# Fitting a minibinder to YlqD

An arginine stands among the leucines and isoleucines of a long helix in YlqD, offering a binder both a positive charge and a greasy stalk. This protein, from Selenomonas sp. oral taxon 149 str. 67H29BP, is our target, and the sequence used may be a single domain of it.

Target sequence: MKINWKRKLYQEKYYMTQTSHIAERLEMLIRKNARVAQDQTAYLKQENEIRARYLEKQGILEKLDEQIAARESKRNTLEGMIQVVCGINGELVEFDEDLWSGLLDHICVKEDGQIVVVFKGGIEIGVDG

Starting minibinder, 63 residues: MIRLTAKLPDGRELTFYIPEEEPDPHSAFIAAIEEALKRQLIKEDEQLEKIIESHPEFFEENN

Predicted starting complex, target first:
């Protein structure tokens, strides 16, 4: 639940915390230029610098959001698989084909007799014996 | 000893040993699967925390 709390905080603060300070400065600069005479060369340079920082932050946020979403997707898959495995280990219920089809990708038998169980999500368990 | 090797998606390998005299090798195999899954879950949580900690400016309450 700690990770879900941080994800929720991140999403709720996304535009308020990551870009709001820079966006407020840009808005105030634009309003000042509309109401107060000032050097237009200096204004445009200042506006461009603030706008470039805004776009840079927005780009970082987009990449960060993608990374977080990918990690949470993997986490949710692993949690689901753990729940299934814990159910099997807790009681002697016969294997349900639908239950195992959600966990397994395939099983390989190698020439040396090693059995490799490949799970969805990329975990492989080899049995040496 | 029966040796189980779990390859995790991040390239780590976990090794489990089951005694040949183990009275319930099926449950021991399921326990190895569960441990490998739990280890990978911990790793994913650690990676997410590292991502968050590398950009603290995006997670502050007051900007």
């Amino acid at each position: 639940m700690k990770i879900n709390w941080k994800r929720k905080l991140y999403q709720e603060k996304y535009y308020m915390t990551q870009t709001s300070h820079i966006a407020e400065r840009l808005e105030m600069l634009i309003r000042k230029n509309a109401r107060v005479a000032q050097d237009q060369t200096a204004y445009l340079k200042q506006e461009n610098e603030i706008r470039a920082r805004y776009l840079e932050k927005q780009g970082i946020l987009e990449k960060l959001d993608e990374q977080i979403a990918a990690r949470e997707s993997k986490r949710n898959t692993l949690e689901g698989m753990i729940q299934v495995v814990c159910g099997i280990n807790g009681e002697l219920v016969e294997f349900d084909e639908d239950l195992w089809s959600g966990l397994l990708d395939h099983i390989c038998v190698k020439e040396d007799g090693q059995i490799v169980v490949v799970f969805k999500g990329g975990i492989e368990i080899g049995v040496d014996g | 000893m029966i040796r189980l090797t779990a390859k995790l998606p991040d390239g780590r390998e976990l090794t489990f040993y089951i005694p040949e005299e183990e009275p319930d090798p099926h449950s021991a195999f399921i326990a190895a699967i569960e441990e490998a899954l739990k280890r990978q879950l911990i790793k994913e949580d650690e990676q997410l925390e590292k991502i968050i900690e590398s950009h603290p400016e995006f997670f502050e309450e007051n900007n």

Every structure and outcome here comes from computation, and none has been checked at the bench.

The binder lays its first strand alongside target residues 124–128, runs a long helix past that arginine, R75, and ends in a tail near target L64. Each trial makes one or more swaps in the running best, initially the starting design. Swapped residues always belong to the binder.

## The tail and the strand edge

Trial 1. Binder F58, in the loop before the last strand, rests against target Q18, K57, I60, L61 and L64. Does the F58→I variant bind less well than the running best?

Prediction: No, about as well, and the starting design stays. Isoleucine keeps target I60 and L61 and reaches Y14, so a smaller hydrophobic group seems adequate here.

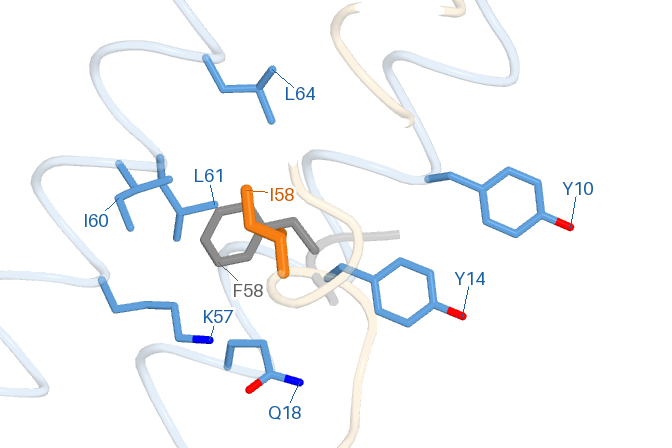
F58→I near target Y14, I60, L61 and L64, with the old side chain gray, the new one orange and target residues blue. Only one of the repeated predictions is pictured each time, with dashes for its possible hydrogen bonds; the text follows the consensus of the predictions, so the two can differ.

Trial 2. Binder R3 makes a backbone hydrogen bond with target D128, while A32, in the helix, has no lasting target contact. Is R3→K with A32→L affinity-enhancing, affinity-reducing or neutral?

Prediction: Affinity-enhancing, and this becomes the running best. K3 keeps the backbone bond, and L32 reaches target I125. Covering that hydrophobic strand residue is the likelier benefit, although neither swap is tried alone.

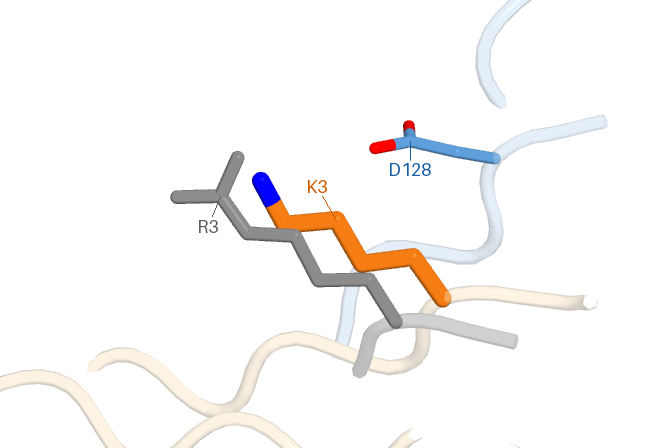
R3→K beside target D128.

Trial 3. Binder F59, in the last strand, lies against target Y10, L64 and I68. Does F59→Y leave affinity intact?

Prediction: Yes, it is about the same, and the swap is not kept. Y59 only grazes target Y10, but binder I51 now meets target Q67 and binder F58 meets target Y14. These shifts may offset the loss.

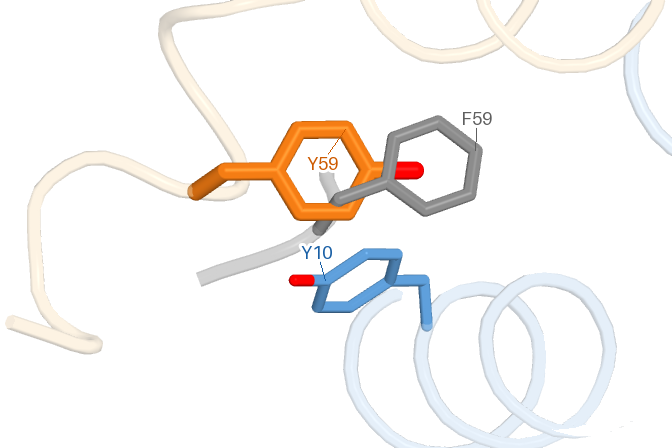
F59→Y near target Y10, with the old binder laid onto the new pose.

## The long helix and its flanking loops

Trial 4. In the binder helix, F29 touches target I125, K38 touches target I82 and Q47 touches target R71, while I51 brushes target L64, Q67, I68 and R71. Do F29→H, K38→L, Q47→M and I51→P together disrupt association?

Prediction: Yes, severely, so the running best stands. No reliable bound arrangement emerges. Proline lacks the backbone NH a helix needs, and histidine is a more polar partner for I125, but the blame cannot be assigned.

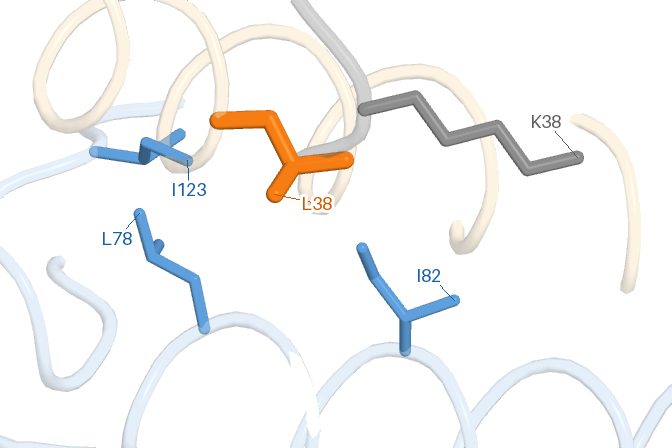
K38→L near target L78, I82 and I123, with the variant laid onto the earlier design's pose.

Trial 5. Binder I30 meets target I88, and Q40 meets target L78. Binder E44 forms a salt bridge with target R71 and leans on K74, while binder F58 covers target I60, L61 and L64. Do I30→V, Q40→L, E44→D and F58→L bring stronger binding?

Prediction: No, binding weakens greatly, and all are dropped. The binder's placement becomes uncertain. Valine and aspartate shorten contacting side chains and suit a helix less well, which may matter, though no swap is isolated.

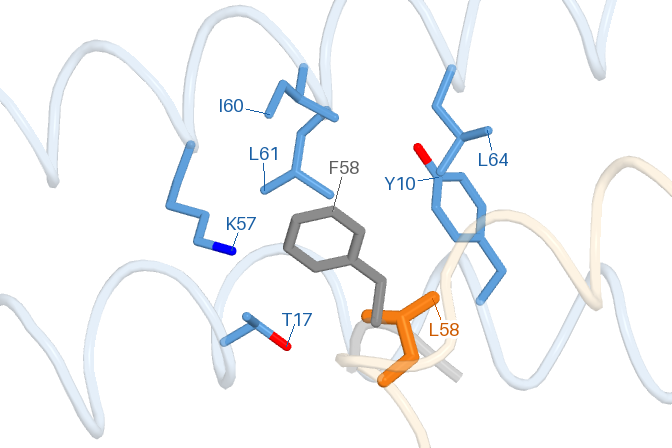
F58→L near target I60, L61 and L64, with the variant laid onto the earlier design's pose.

Trial 6. Binder D24 sits in the loop before the helix, without a regular target partner. Is D24→N worth making for tighter binding?

Prediction: Probably not; binding looks unchanged and D24 stays. N24 just brushes target G90. Binder F29 gains target V117, and binder P9 loses target I123. The charge at this peripheral position appears to matter little.

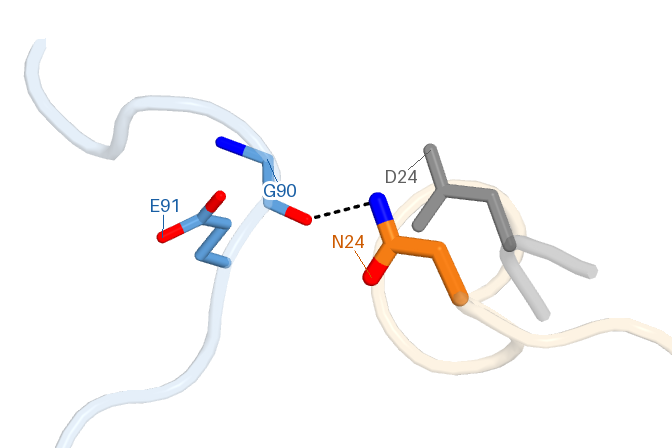
D24→N near target G90 and E91.

Trial 7. Binder Q47 lies along target R71, and binder F59 against target Y10, L64 and I68. Does the variant with Q47→P and F59→E bind less well than the running best?

Prediction: Yes, far less well, and it is set aside. It finds no dependable position on the target. Proline could kink the helix, and glutamate brings charge to a hydrophobic patch; either might be responsible.

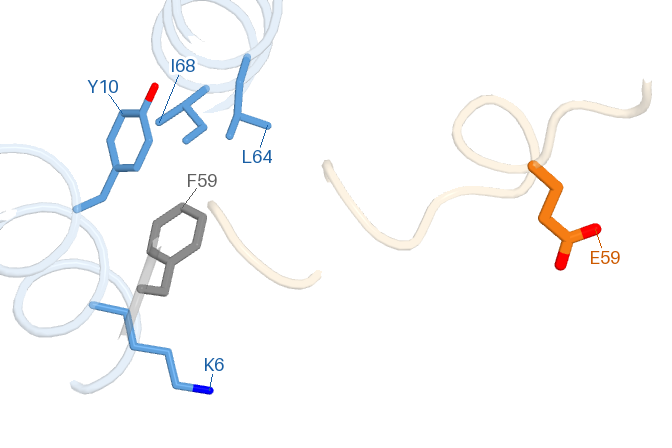
F59→E near target Y10, L64 and I68, with the variant laid onto the earlier design's pose.

Trial 8. Binder A36 faces target I123, and binder F58 sits on target I60, L61 and L64. Does A36→F with F58→I enhance affinity, reduce it or leave it alone?

Prediction: It reduces affinity sharply, and neither swap is kept. The complex cannot be modelled with confidence. Since the starting design tolerates F58→I, suspicion falls on A36→F, whose ring may not fit against I123.

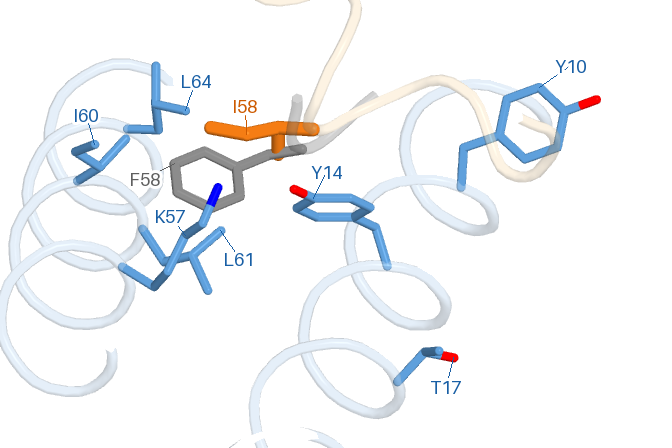
F58→I near target Y10, I60, L61 and L64.

## Where helix and strand meet the target

Trial 9. Binder I33 points from the helix toward target F119 and I125. Is affinity left intact by I33→L?

Prediction: It actually increases, giving a new running best. L33 keeps both partners and adds target V85. Binder F29 gains target V117 and binder P9 loses target I123, but those shifts also accompany the neutral trial 6. The likelier explanation is that leucine, branching farther from the backbone, better fills the space between the target's helix and strands.

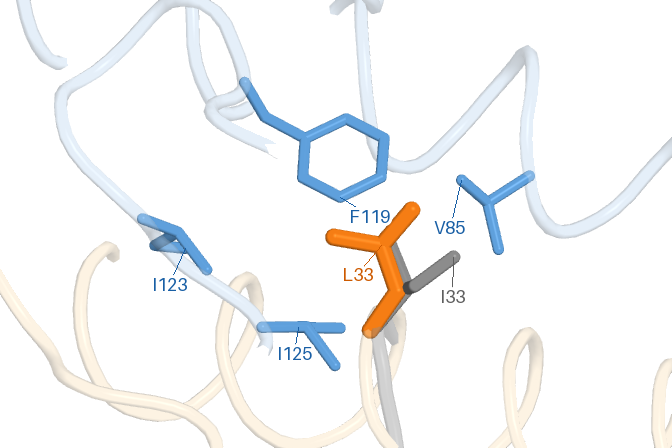
I33→L among target V85, F119, I123 and I125.

Trial 10. Binder A6, in the first strand, makes only glancing contact with target E124 and I125. Does A6→L disrupt association?

Prediction: Yes, badly, so A6 stays. No trustworthy complex results, leaving no new contacts to inspect. Leucine may crowd the paired strands or the binder's own core; light contact need not mean spare room.

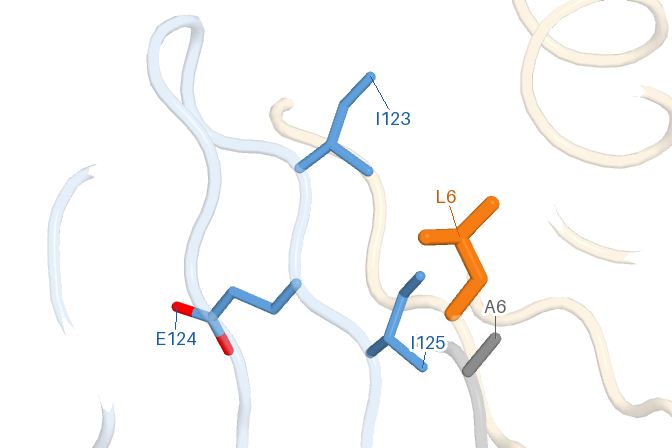
A6→L beside target I123, E124 and I125.

Trial 11. Binder L41, midway along the helix, touches target R75 and I82. Does L41→A give stronger binding than the running best?

Prediction: No, binding roughly matches it, and L41 stays for now. Alanine keeps target R75 and trades I82 for L78. A small nonpolar side chain apparently suffices.

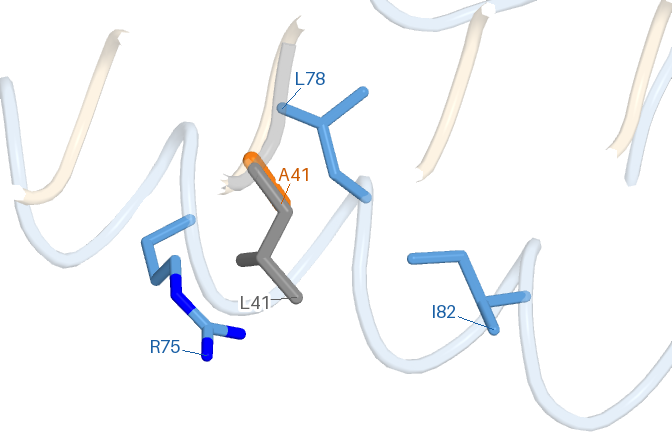
L41→A near target R75, L78 and I82.

Trial 12. Binder L41 again starts against target R75 and I82, while binder N62, near the chain's end, touches target L9. Is L41→D with N62→I worth synthesizing for tighter binding?

Prediction: No, it probably binds much worse, and it is discarded. Its docking is unresolved. Despite the nearby arginine, aspartate may be costly to bury beside target L78 and I82, though N62→I could also contribute.

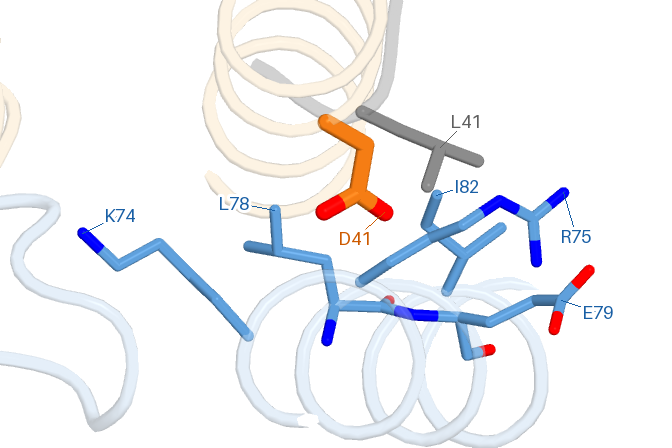
L41→D near target R75, L78, E79 and I82, with the variant laid onto the earlier design's pose.

Trial 13. Binder L32 covers target I125, whereas I52, late in the helix, has no persistent target contact. Does the variant with L32→E and I52→D bind less well than the running best?

Prediction: Yes, by a wide margin, and both swaps are dropped. No clear binding mode remains. Glutamate is a poor companion for I125, and aspartate may destabilize the helix end, but their effects cannot be separated.

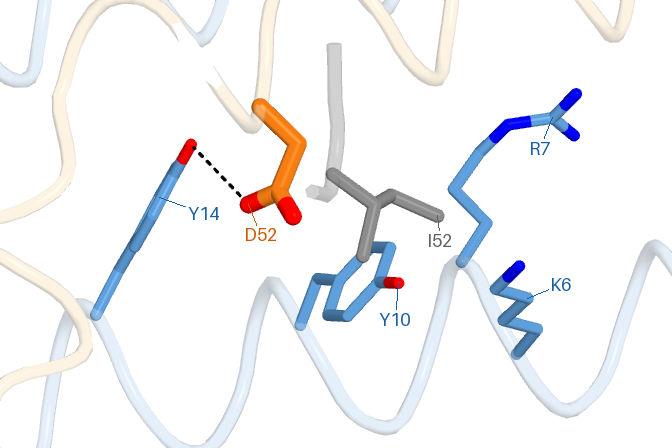
I52→D near target K6, R7, Y10 and Y14.

## The helix face and the binder's two ends

Trial 14. Binder L8 grazes target G122, and binder P9 rests on it. Binder I52 has no steady partner, and F59 now only skims target Y10 and I68. Is the combination of L8→M, P9→F, I52→Y and F59→Y affinity-enhancing, affinity-reducing or neutral?

Prediction: Strongly affinity-reducing, and none is kept. F9 meets target K74, G121 and G122. Y52 touches target R7 and I68 and hydrogen-bonds to the R7 backbone. M8 holds no target contact, and Y59 grazes target Y14. These contacts do not explain so large a drop.

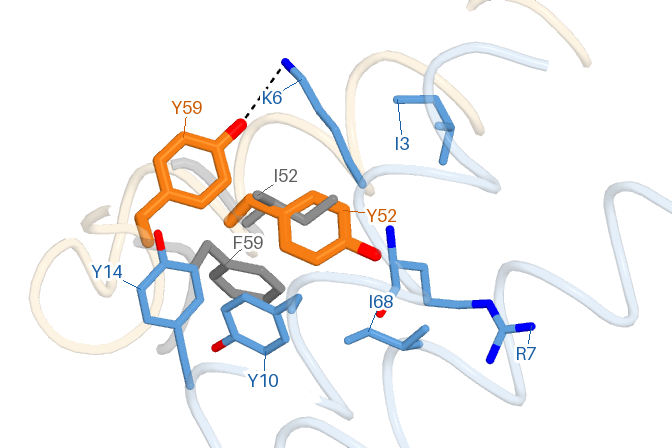
F59→Y and I52→Y near target R7, Y10, Y14 and I68.

Trial 15. Binder L33 sits among target V85, F119 and I125, and binder I52 still lacks a stable partner. Do L33→I and I52→A preserve affinity?

Prediction: No, affinity drops, and the running best stands. I33 exchanges target V85 for W100, binder F29 loses target V117, and A52 makes no lasting contact. This mirrors trial 9 and supports leucine at 33, although I52→A may share the cost.

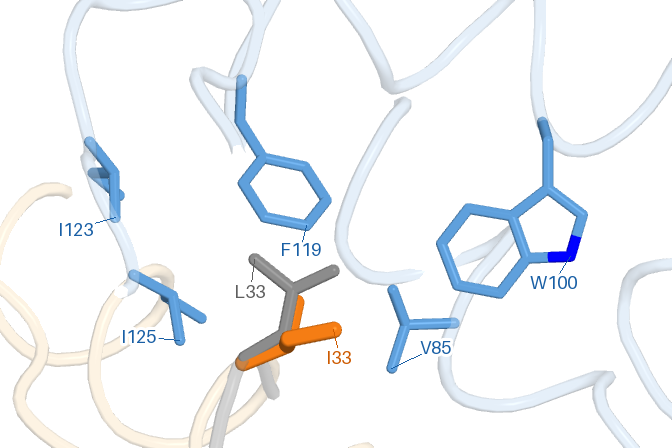
L33→I among target V85, W100, F119 and I125.

Trial 16. Binder F58 lies on target L61 and L64, and binder E60 brushes target K13. Do F58→E and E60→K disrupt association?

Prediction: No, association is essentially unaffected, and the swaps are not kept. Neither new residue holds a target contact. The tail seems to contribute little in this running best.

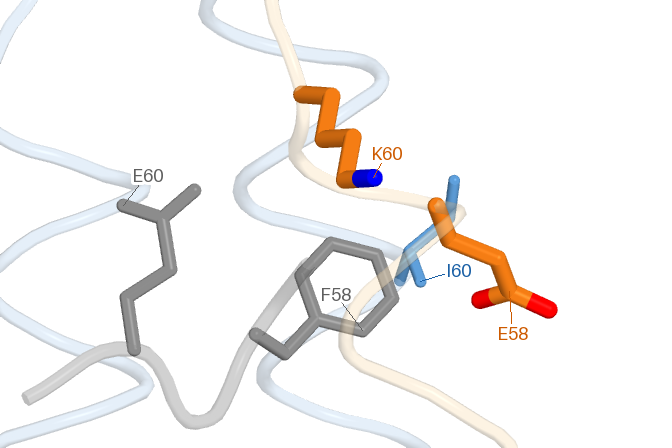
F58→E and E60→K near target I60, with the old binder laid onto the new pose.

Trial 17. Binder E34 touches target V85 and hydrogen-bonds to N89, and binder L41 touches target R75 and I82. In the tail, F59 skims target Y10 and I68, while E61 has no regular partner. Do E34→L, L41→A, F59→Y and E61→P bring stronger binding?

Prediction: Yes, stronger binding results, and all four enter the running best. L34 covers target I82, V85 and C86, while A41 meets target R75 and L78. Binder K38 loses target I82.

Y59 nestles among target W5, R7, L61, L64 and I68 and hydrogen-bonds to D65, while P61 grazes target N4 and W5. Binder I52 reaches target W5, and binder P56 and F58 gain backbone hydrogen bonds with target K8.

Leucine plausibly suits the hydrophobic helix face, and proline may stiffen the tail into register. L41→A and F59→Y are each neutral alone in earlier designs, so the gain probably involves the other swaps or the combination.

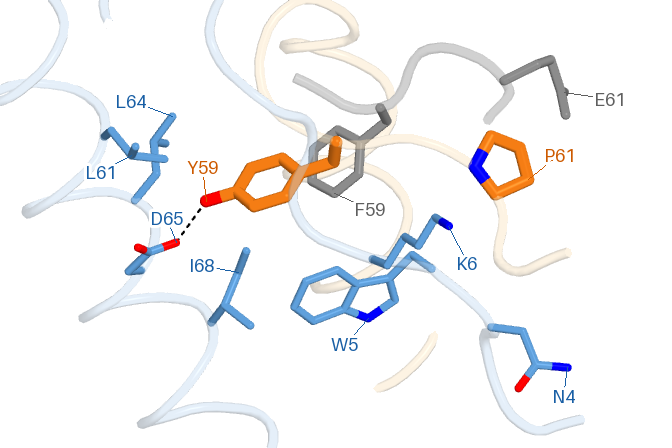
F59→Y and E61→P near target N4, W5, L61, L64, D65 and I68.

## The paired strands

Trial 18. Binder K7 makes a backbone hydrogen bond with target E124. Is K7→T worth making for tighter binding?

Prediction: Probably not; binding looks the same, and K7 stays. T7 keeps the bond, suggesting that the backbone matters more here than lysine's charge.

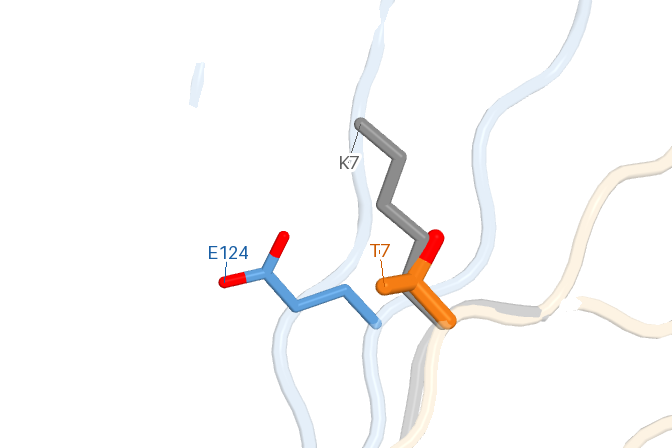
K7→T beside target E124.

Trial 19. Starting again from binder K7 and its backbone bond with target E124, does the K7→Y variant bind less well than the running best?

Prediction: No, about equally well, and it is not adopted. Y7 keeps the bond and leans on target E124, while binder N62 gains target K6. The extra contact brings no evident benefit, again suggesting a tolerant side-chain position.

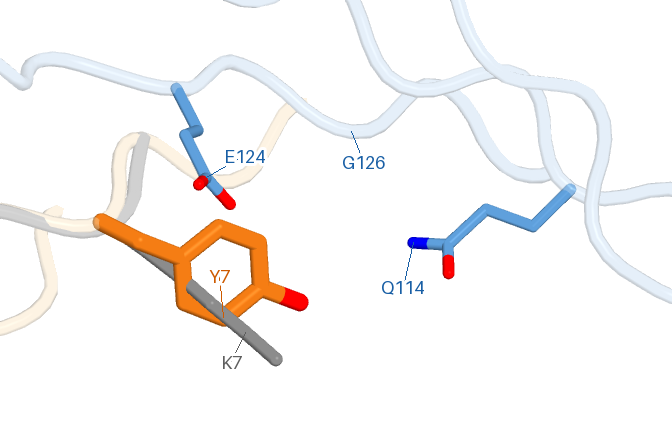
K7→Y near target Q114, E124 and G126.

## What this target wants

The best design overall comes from trial 17 and carries R3→K, A32→L, I33→L, E34→L, L41→A, F59→Y and E61→P. It is predicted to bind far better than the start, with a confidently modelled interface.

Final sequence: MIKLTAKLPDGRELTFYIPEEEPDPHSAFIALLLEALKRQAIKEDEQLEKIIESHPEFYEPNN

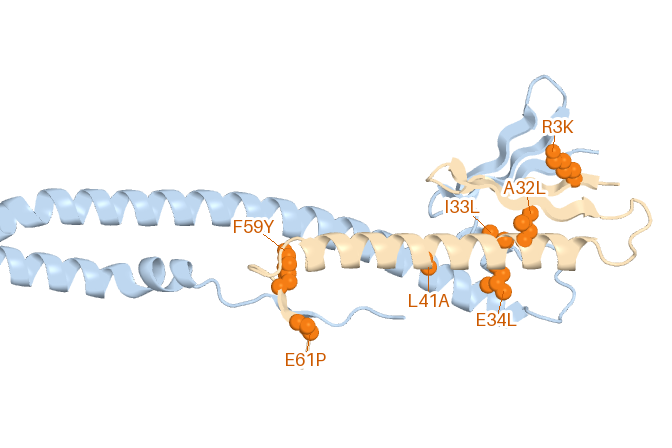
The whole final complex, with the target pale blue, the binder pale orange and side chains that differ from the start as orange spheres.

The predictions favor a binder that pairs with the target at both ends. The backbones of binder positions 3, 5 and 7 bond to target D128, G126 and E124, with lysine, threonine or tyrosine all acceptable at 7. In the tail, the backbones of binder 58, 60 and 62 bond to target K8, K6 and N4. The favored tail includes P61 and a tyrosine at 59, its ring amid hydrophobic residues and its side chain able to bond to target D65.

Between the ends, the predictions favor a hydrophobic helix face. Binder F29, L32, L33, L34 and L37 together cover target I82, V85, F119, I123 and I125, with the clearest evidence for leucine at 33. Alanine suits binder positions 6 and 36 and is enough at 41. Farther along, binder E44 and D45 supply salt bridges to target R71 and R75.

The predictions argue against bulk at binder position 6 and probably at 36. Prolines within the helix and acidic residues at 32, 41, 52 or 59 also look best avoided, though that evidence comes only from combined swaps.